# A helical minibinder against the flagellar protein FliJ

The starting design is a 70-residue minibinder whose two helices lie along a largely helical surface of FliJ, a flagellar protein from Alphaproteobacteria. All structures and outcomes here are computed predictions, and none has been tested experimentally.

Target sequence: MKKNKYDTFLVLKKVKKNKLLHNLSTLNIEKNKVQLVRETLNEMIDSTDLNKVGESYGLDLKVNANFRQSLMNKLEISSNRAAHLQNEINYNLSEIGKIDKQKQKIREKKKLTDLKKEKLLDMKKDNYIRPKNQVPF

Starting design: SDIIIKLYKIAYKIAQKLKKKIKKLKKKIKKSGSDSEDDKELIEVFSELLEDVLQAMRALYAIYIAQARS

Structure prediction before any mutation:
Amino acid sequence: MKKNKYDTFLVLKKVKKNKLLHNLSTLNIEKNKVQLVRETLNEMIDSTDLNKVGESYGLDLKVNANFRQSLMNKLEISSNRAAHLQNEINYNLSEIGKIDKQKQKIREKKKLTDLKKEKLLDMKKDNYIRPKNQVPF
Amino acid sequence: SDIIIKLYKIAYKIAQKLKKKIKKLKKKIKKSGSDSEDDKELIEVFSELLEDVLQAMRALYAIYIAQARS
């Protein structure tokens, strides 16, 4: 029962990747929440666009304009938050990609080490068996 | 005055949509329990927006009444 050092490295990379996957799940949930808020704000902004209905200017339009400005301010904040979350998501994806490449390199080194160990064992078996299979004369 | 009524109806429709979103989230919290923190945050956001809409409706009503008295 010998645990190869490369098996230990693969376990450590798996743990790190699982943490990044958890972070990604949390970020995607937050992004979906922000996008729902943004969609709602866009609906409200579109519904209050009196220019689309050919309305003239008046005192009551000032109340609508102030309300729309408040919505546009909230939309800007939400949009900046969504962009930031996307950047964090992209970073986690990049780190996962790096871990997958590192795991592949470790697996290649393990495969080479395992092949060397298998060849050594085969040589020991051949030396123990071969003299019996040969005819001395 | 027709513009004020139109704006009030738009605000009313928006308020009803926000109330429905809040109602759905509250119902979801009752069903799911411990996974409710994200839904509670959404309720807070939509409730703030609803209050903004209600304030706009009150302002429009005040203008309508002022115009009717003059």

On the binder's first helix, I3 and I4 rest against target D60, followed by L7, I10, I14 and K21, which reaches target T40. The second helix begins with D38 and E41 forming salt bridges to target K33. Its L42, V45, F46, L49 and V53 then follow a mostly nonpolar strip that includes target V37, L41, M44 and F67. Binder D52 pairs with target K74, while binder A59, L60 and I63 gather around target V63.

## Nonpolar contacts at either end of the interface

The first variant changes L to I at position 7, and predicted affinity falls. The leucine, on the first helix, touches target L50, D60 and N64, whereas the isoleucine variant cannot be placed reliably. The two side chains are the same size, so shape is the likely issue: isoleucine branches closer to the backbone.

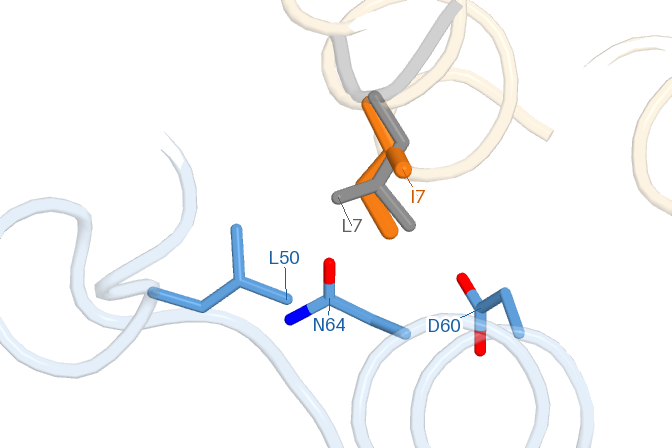
L to I at position 7 near target L50, D60 and N64, with the old side chain gray, the new one orange and target residues blue. Only one of the repeated predictions is pictured each time, with dashes for its possible hydrogen bonds; the description keeps to bonds found in a majority of the models.

Combining K to Y at position 21, E to D at position 41 and L to K at position 42 makes predicted affinity fall sharply. In the parent sequence, K21 meets target T40, E41 pairs with target K33, and L42 lies against target K33 and L36. The variant has no dependable binding mode. A shorter acid and a positive charge beside target K33 could both hurt, but the three effects cannot be separated.

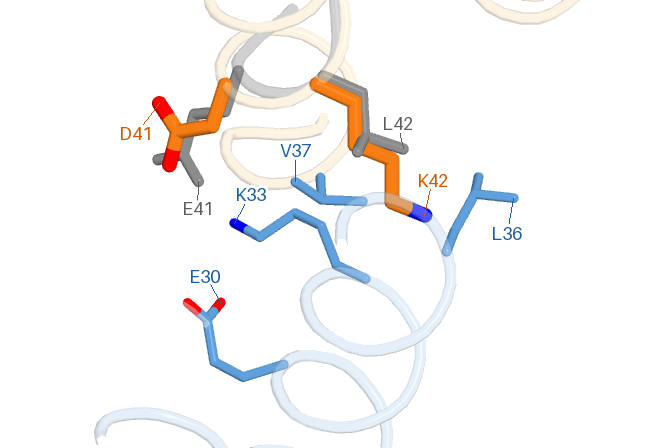
L to K at position 42 and E to D at position 41, overlaid on the parent's pose beside target E30, K33, L36 and V37.

With A to F at position 59, predicted affinity falls steeply. Alanine sits directly against target V63, and with phenylalanine the binder's placement becomes uncertain. There is probably too little room for a rigid ring.

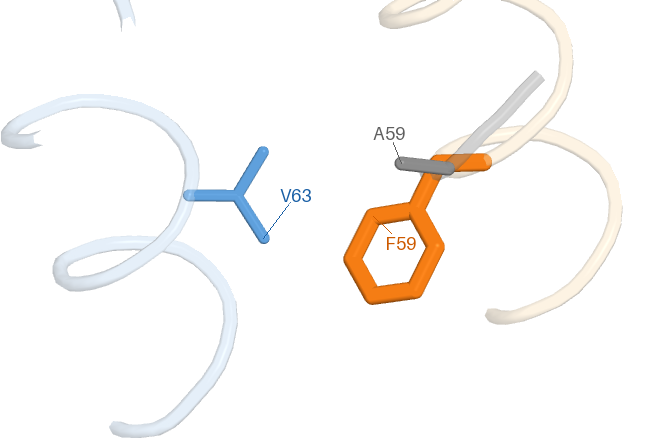
A to F at position 59 beside target V63.

Next come L to R at position 42 and E to R at position 48, and predicted affinity falls a long way. E48 has no lasting target contact in the parent sequence, while L42 covers target K33 and L36. No convincing complex emerges. Both variants with a positive charge at 42 fare badly, suggesting repulsion from target K33, though neither tests that charge alone.

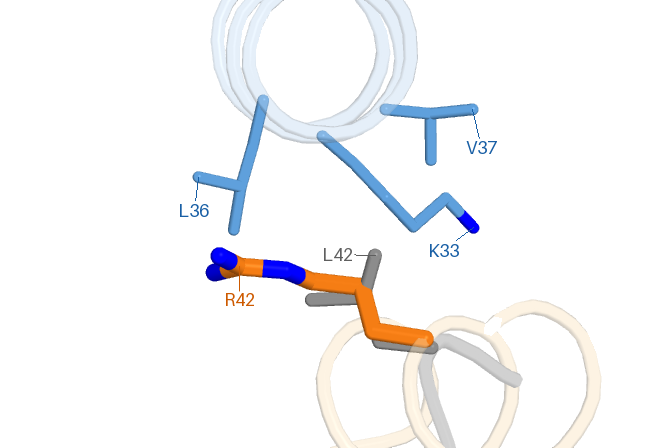
L to R at position 42, overlaid on the parent's pose near target K33, L36 and V37.

## Around target M44, N64 and F67

Changing A to R at position 11 and D to R at position 35 makes predicted affinity rise sharply. Alanine 11 makes no consistent contact, but arginine reaches from the first helix to hydrogen-bond with target N64 and lie against target F67. Position 35 has no stable partner before or after. That makes R11 the likelier contributor, although the charge reversal at 35 could act at a distance. Both mutations enter the parent sequence.

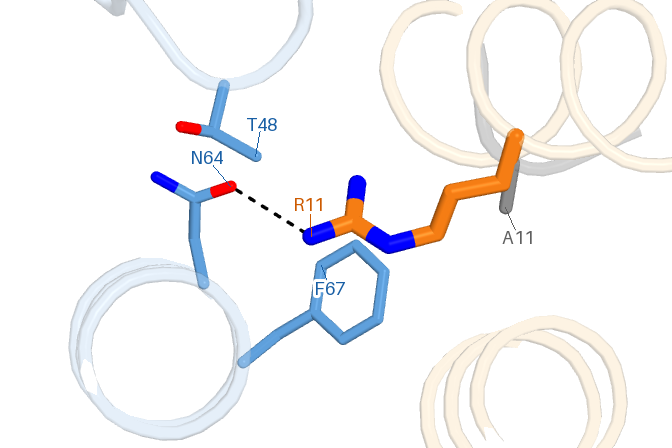
A to R at position 11 among target T48, N64 and F67.

After L to F at position 60, predicted affinity falls. In this parent the leucine only grazes target V63. Phenylalanine engages that valine more fully, but binder I63 loses its hold on it, so the ring may be displacing a useful neighbour.

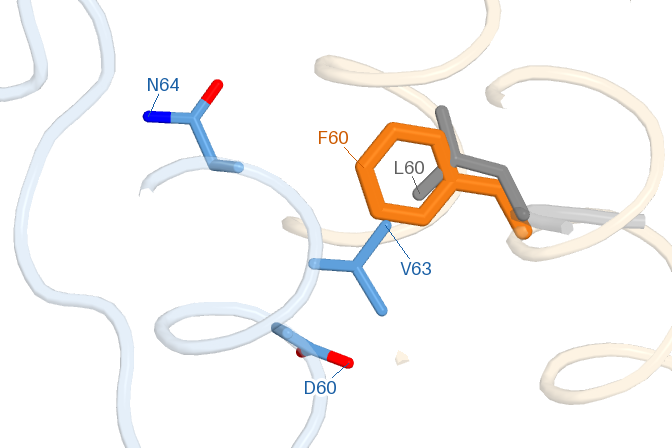
L to F at position 60 near target D60, V63 and N64.

Pairing D to W at position 52 with V to L at position 53 leaves predicted affinity about the same. Tryptophan trades the salt bridge to target K74 for packing against target S70 and K74, and residue 53 shifts from target F67 to M44. Contacts elsewhere come and go too, and the changes may cancel. Neither mutation is kept.

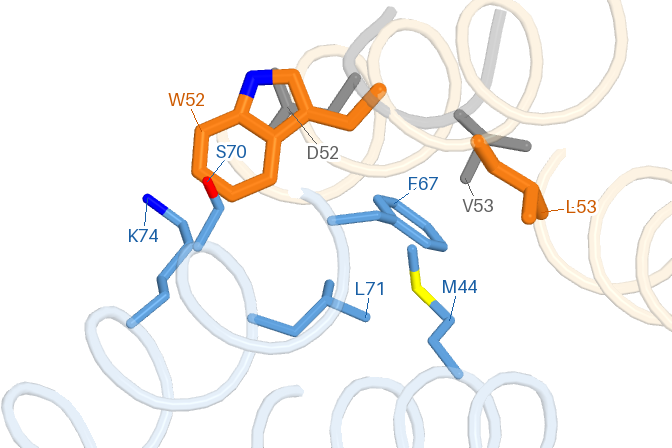
D to W at position 52 and V to L at position 53, with target M44, F67, S70 and K74.

For I to L at position 14, predicted affinity rises. Isoleucine touches target M44 and S47, and leucine retains only M44. Elsewhere, binder K17 gains a salt bridge to target E43 and binder R35 meets target I29. Leucine suits a helix better and may let this one settle more comfortably against the methionine. L14 joins the parent sequence.

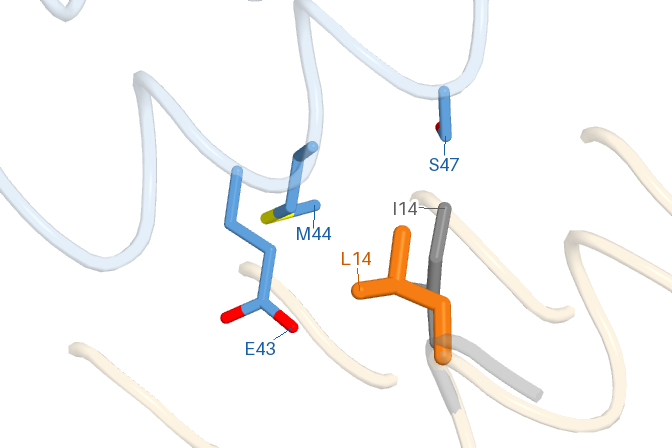
I to L at position 14 beside target E43, M44 and S47.

## The second helix along target V63 to K74

With D to E at position 52 and L to F at position 60 together, predicted affinity falls sharply. Glutamate keeps the salt bridge to target K74 and adds a hydrogen bond to target S70, while phenylalanine lies against target V63 and N64. These contacts look favorable and do not explain the loss.

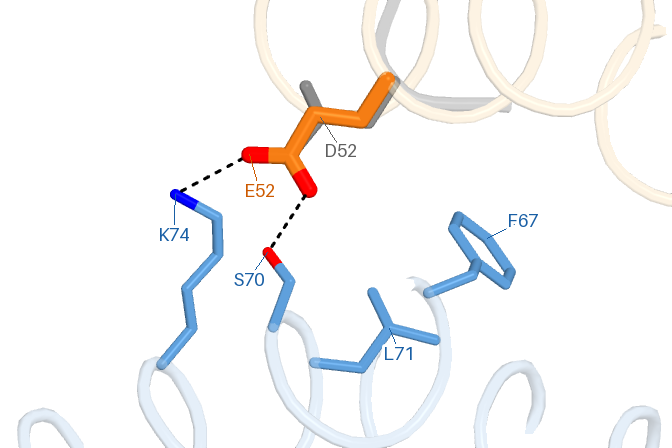
D to E at position 52 near target F67, S70, L71 and K74.

When L to F at position 60 is made alone in the current parent sequence, predicted affinity falls, though less than for the pair. The ring only brushes target D60, binder A56 loses target F67, and the bridge from binder K17 to target E43 disappears. The comparison suggests that E52 adds a cost of its own alongside F60.

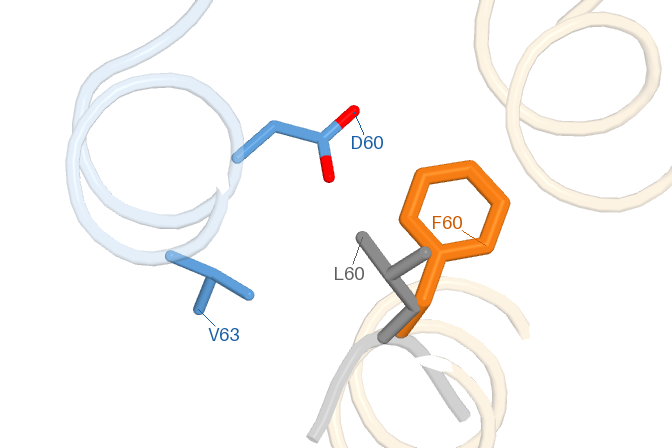
L to F at position 60 beside target D60 and V63.

Mutating V to F at position 53 brings a large fall in predicted affinity. Valine rests on target F67, and phenylalanine touches both that ring and target M44. Since leucine was tolerated here in the company of W52, the aromatic ring probably exceeds the available space.

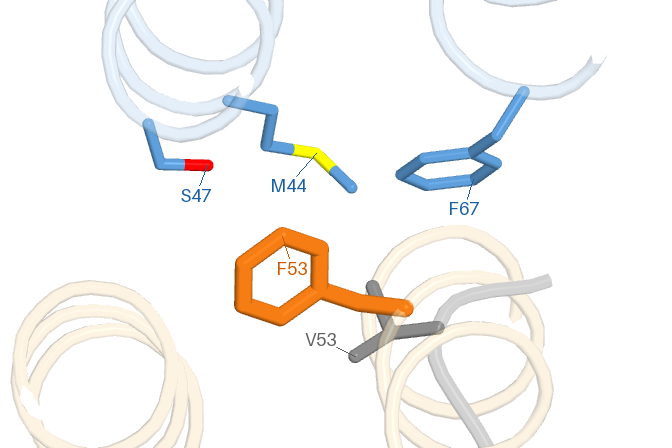
V to F at position 53 among target M44, S47 and F67.

## The rim and the contact faces of both helices

With D to K at position 2, predicted affinity is essentially unchanged. Neither side chain at this N-terminal position engages the target consistently, which may explain why reversing the charge matters so little. The parent sequence keeps D2.

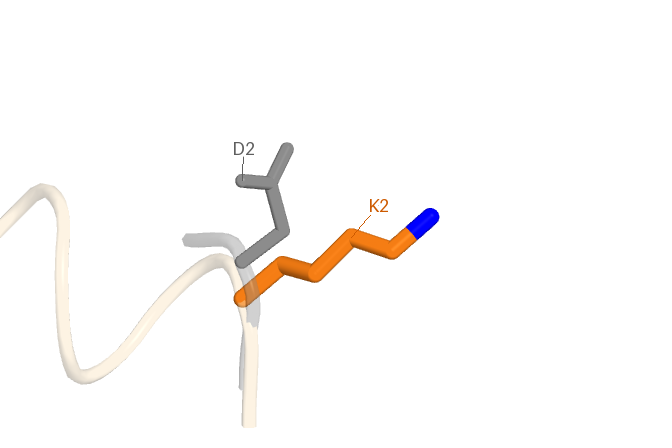
D to K at position 2, with no target residue close enough to draw.

A variant carrying S to K at position 36, D to E at position 52 and L to F at position 60 sees predicted affinity fall steeply. Residue 36 has no lasting target contact in either form. E52 again reaches target S70 and K74, and F60 meets target V63 as binder I63 loses it. The outcome resembles that of the earlier E52 and F60 pair, with no apparent rescue by the lysine.

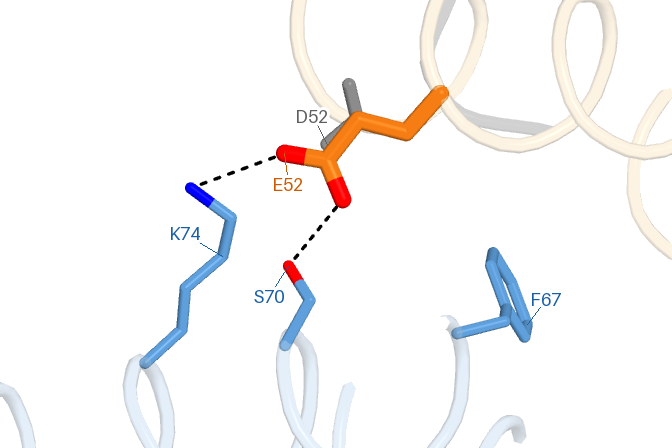
D to E at position 52 with target F67, S70 and K74.

Taken together, A to Q at position 59, L to F at position 60 and Q to R at position 67 make predicted affinity fall. Residues 59 and 60 go from glancing to fuller contact with target V63, and R67 gains a salt bridge to target D60. F60 alone gives a similar outcome, so the added contacts apparently fail to compensate for it.

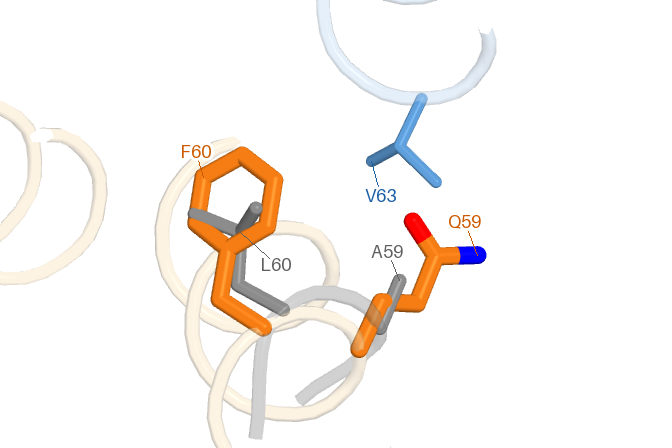
L to F at position 60 and A to Q at position 59 around target V63.

After L to F at position 18 and L to M at position 42, predicted affinity holds roughly level. Residue 18 keeps target M44 and adds target T40, while residue 42 keeps target K33 and adds target L36. Binder F46, however, loses target V37. Methionine's tolerance fits a preference for an uncharged, nonpolar chain at 42, but neither mutation is carried forward.

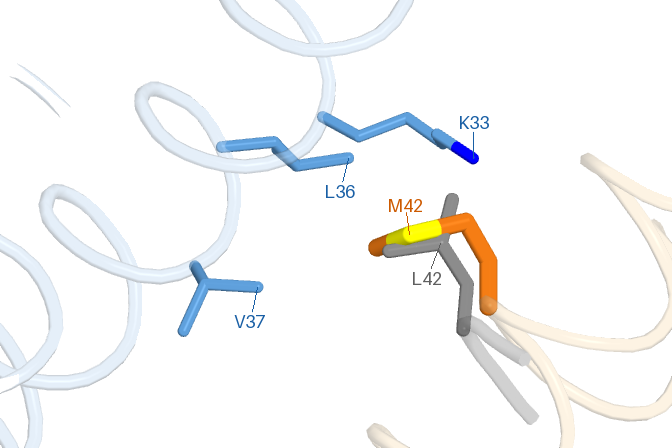
L to M at position 42 near target K33, L36 and V37.

Changing E to G at position 48 makes no appreciable difference to predicted affinity. In the current parent sequence, E48 forms a salt bridge to target K74, which glycine removes. That bridge seems to contribute little, as is common for ion pairs competing with water. E48 stays.

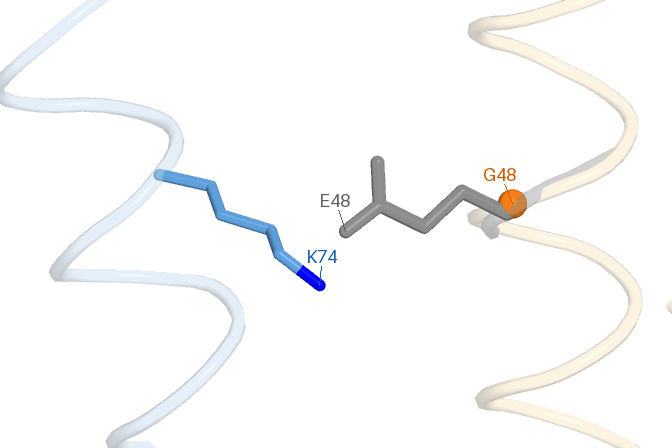
E to G at position 48 beside target K74.

With I to V at position 4, R to Y at position 11 and I to A at position 29, predicted affinity rises. Valine preserves the contact with target D60, and binder residue 29 has no regular target partner either way. Tyrosine keeps arginine's hydrogen bond to target N64 and its contact with target F67, and adds target T48. Binder L7 also regains target L50 and N64, although the bridge from binder K17 to target E43 is lost. A ring tipped with a hydroxyl plausibly suits this mixed polar and aromatic patch, but its contribution is not isolated. All three mutations are kept.

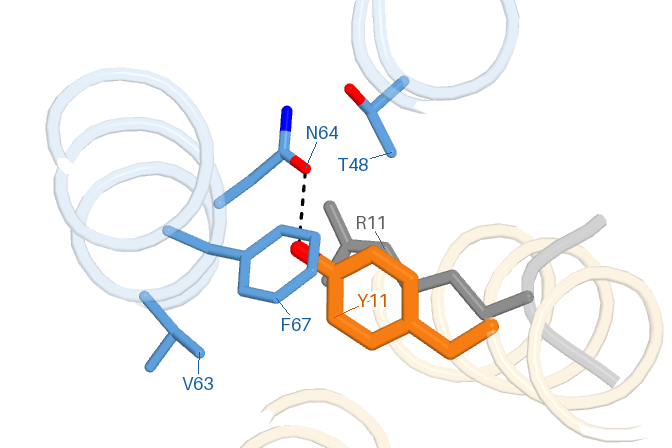
R to Y at position 11 among target T48, V63, N64 and F67.

## The whole interface

That last variant is the best of the run, with predicted affinity far above the start and a confidently modelled interface. It differs from the starting design at V4, Y11, L14, A29 and R35.

Final design: SDIVIKLYKIYYKLAQKLKKKIKKLKKKAKKSGSRSEDDKELIEVFSELLEDVLQAMRALYAIYIAQARS

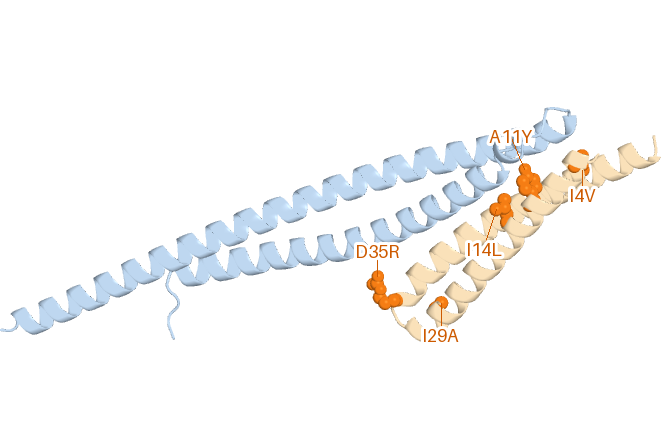
The final complex, with the target pale blue, the binder pale orange and side chains that differ from the start as orange spheres.

Against FliJ, the predictions favor a closely fitted nonpolar face spread over both binder helices. On the first, they prefer leucine to isoleucine at position 7, beside target L50 and N64, and at position 14, against target M44. The better designs also have a large side chain at position 11 that can hydrogen-bond to target N64 while covering target F67, with tyrosine in the best.

On the second helix, the modelled interface rests on nonpolar V45, F46, L49 and V53 along target V37, L41, M44 and F67, and on A59 and L60 at target V63. Acidic D38 and E41 pair with target K33, with a nonpolar residue beside them at binder position 42. The charge at binder position 2 and the salt bridges to target K74 appear less important.

The predictions argue against phenylalanine at binder positions 53, 59 and 60. With less certainty, because these mutations never came alone, they also disfavor a positive charge at 42 and glutamate at 52. Around target V63 and F67, the second helix does best in these models with small or medium aliphatic side chains, even when a larger one would touch more of the target.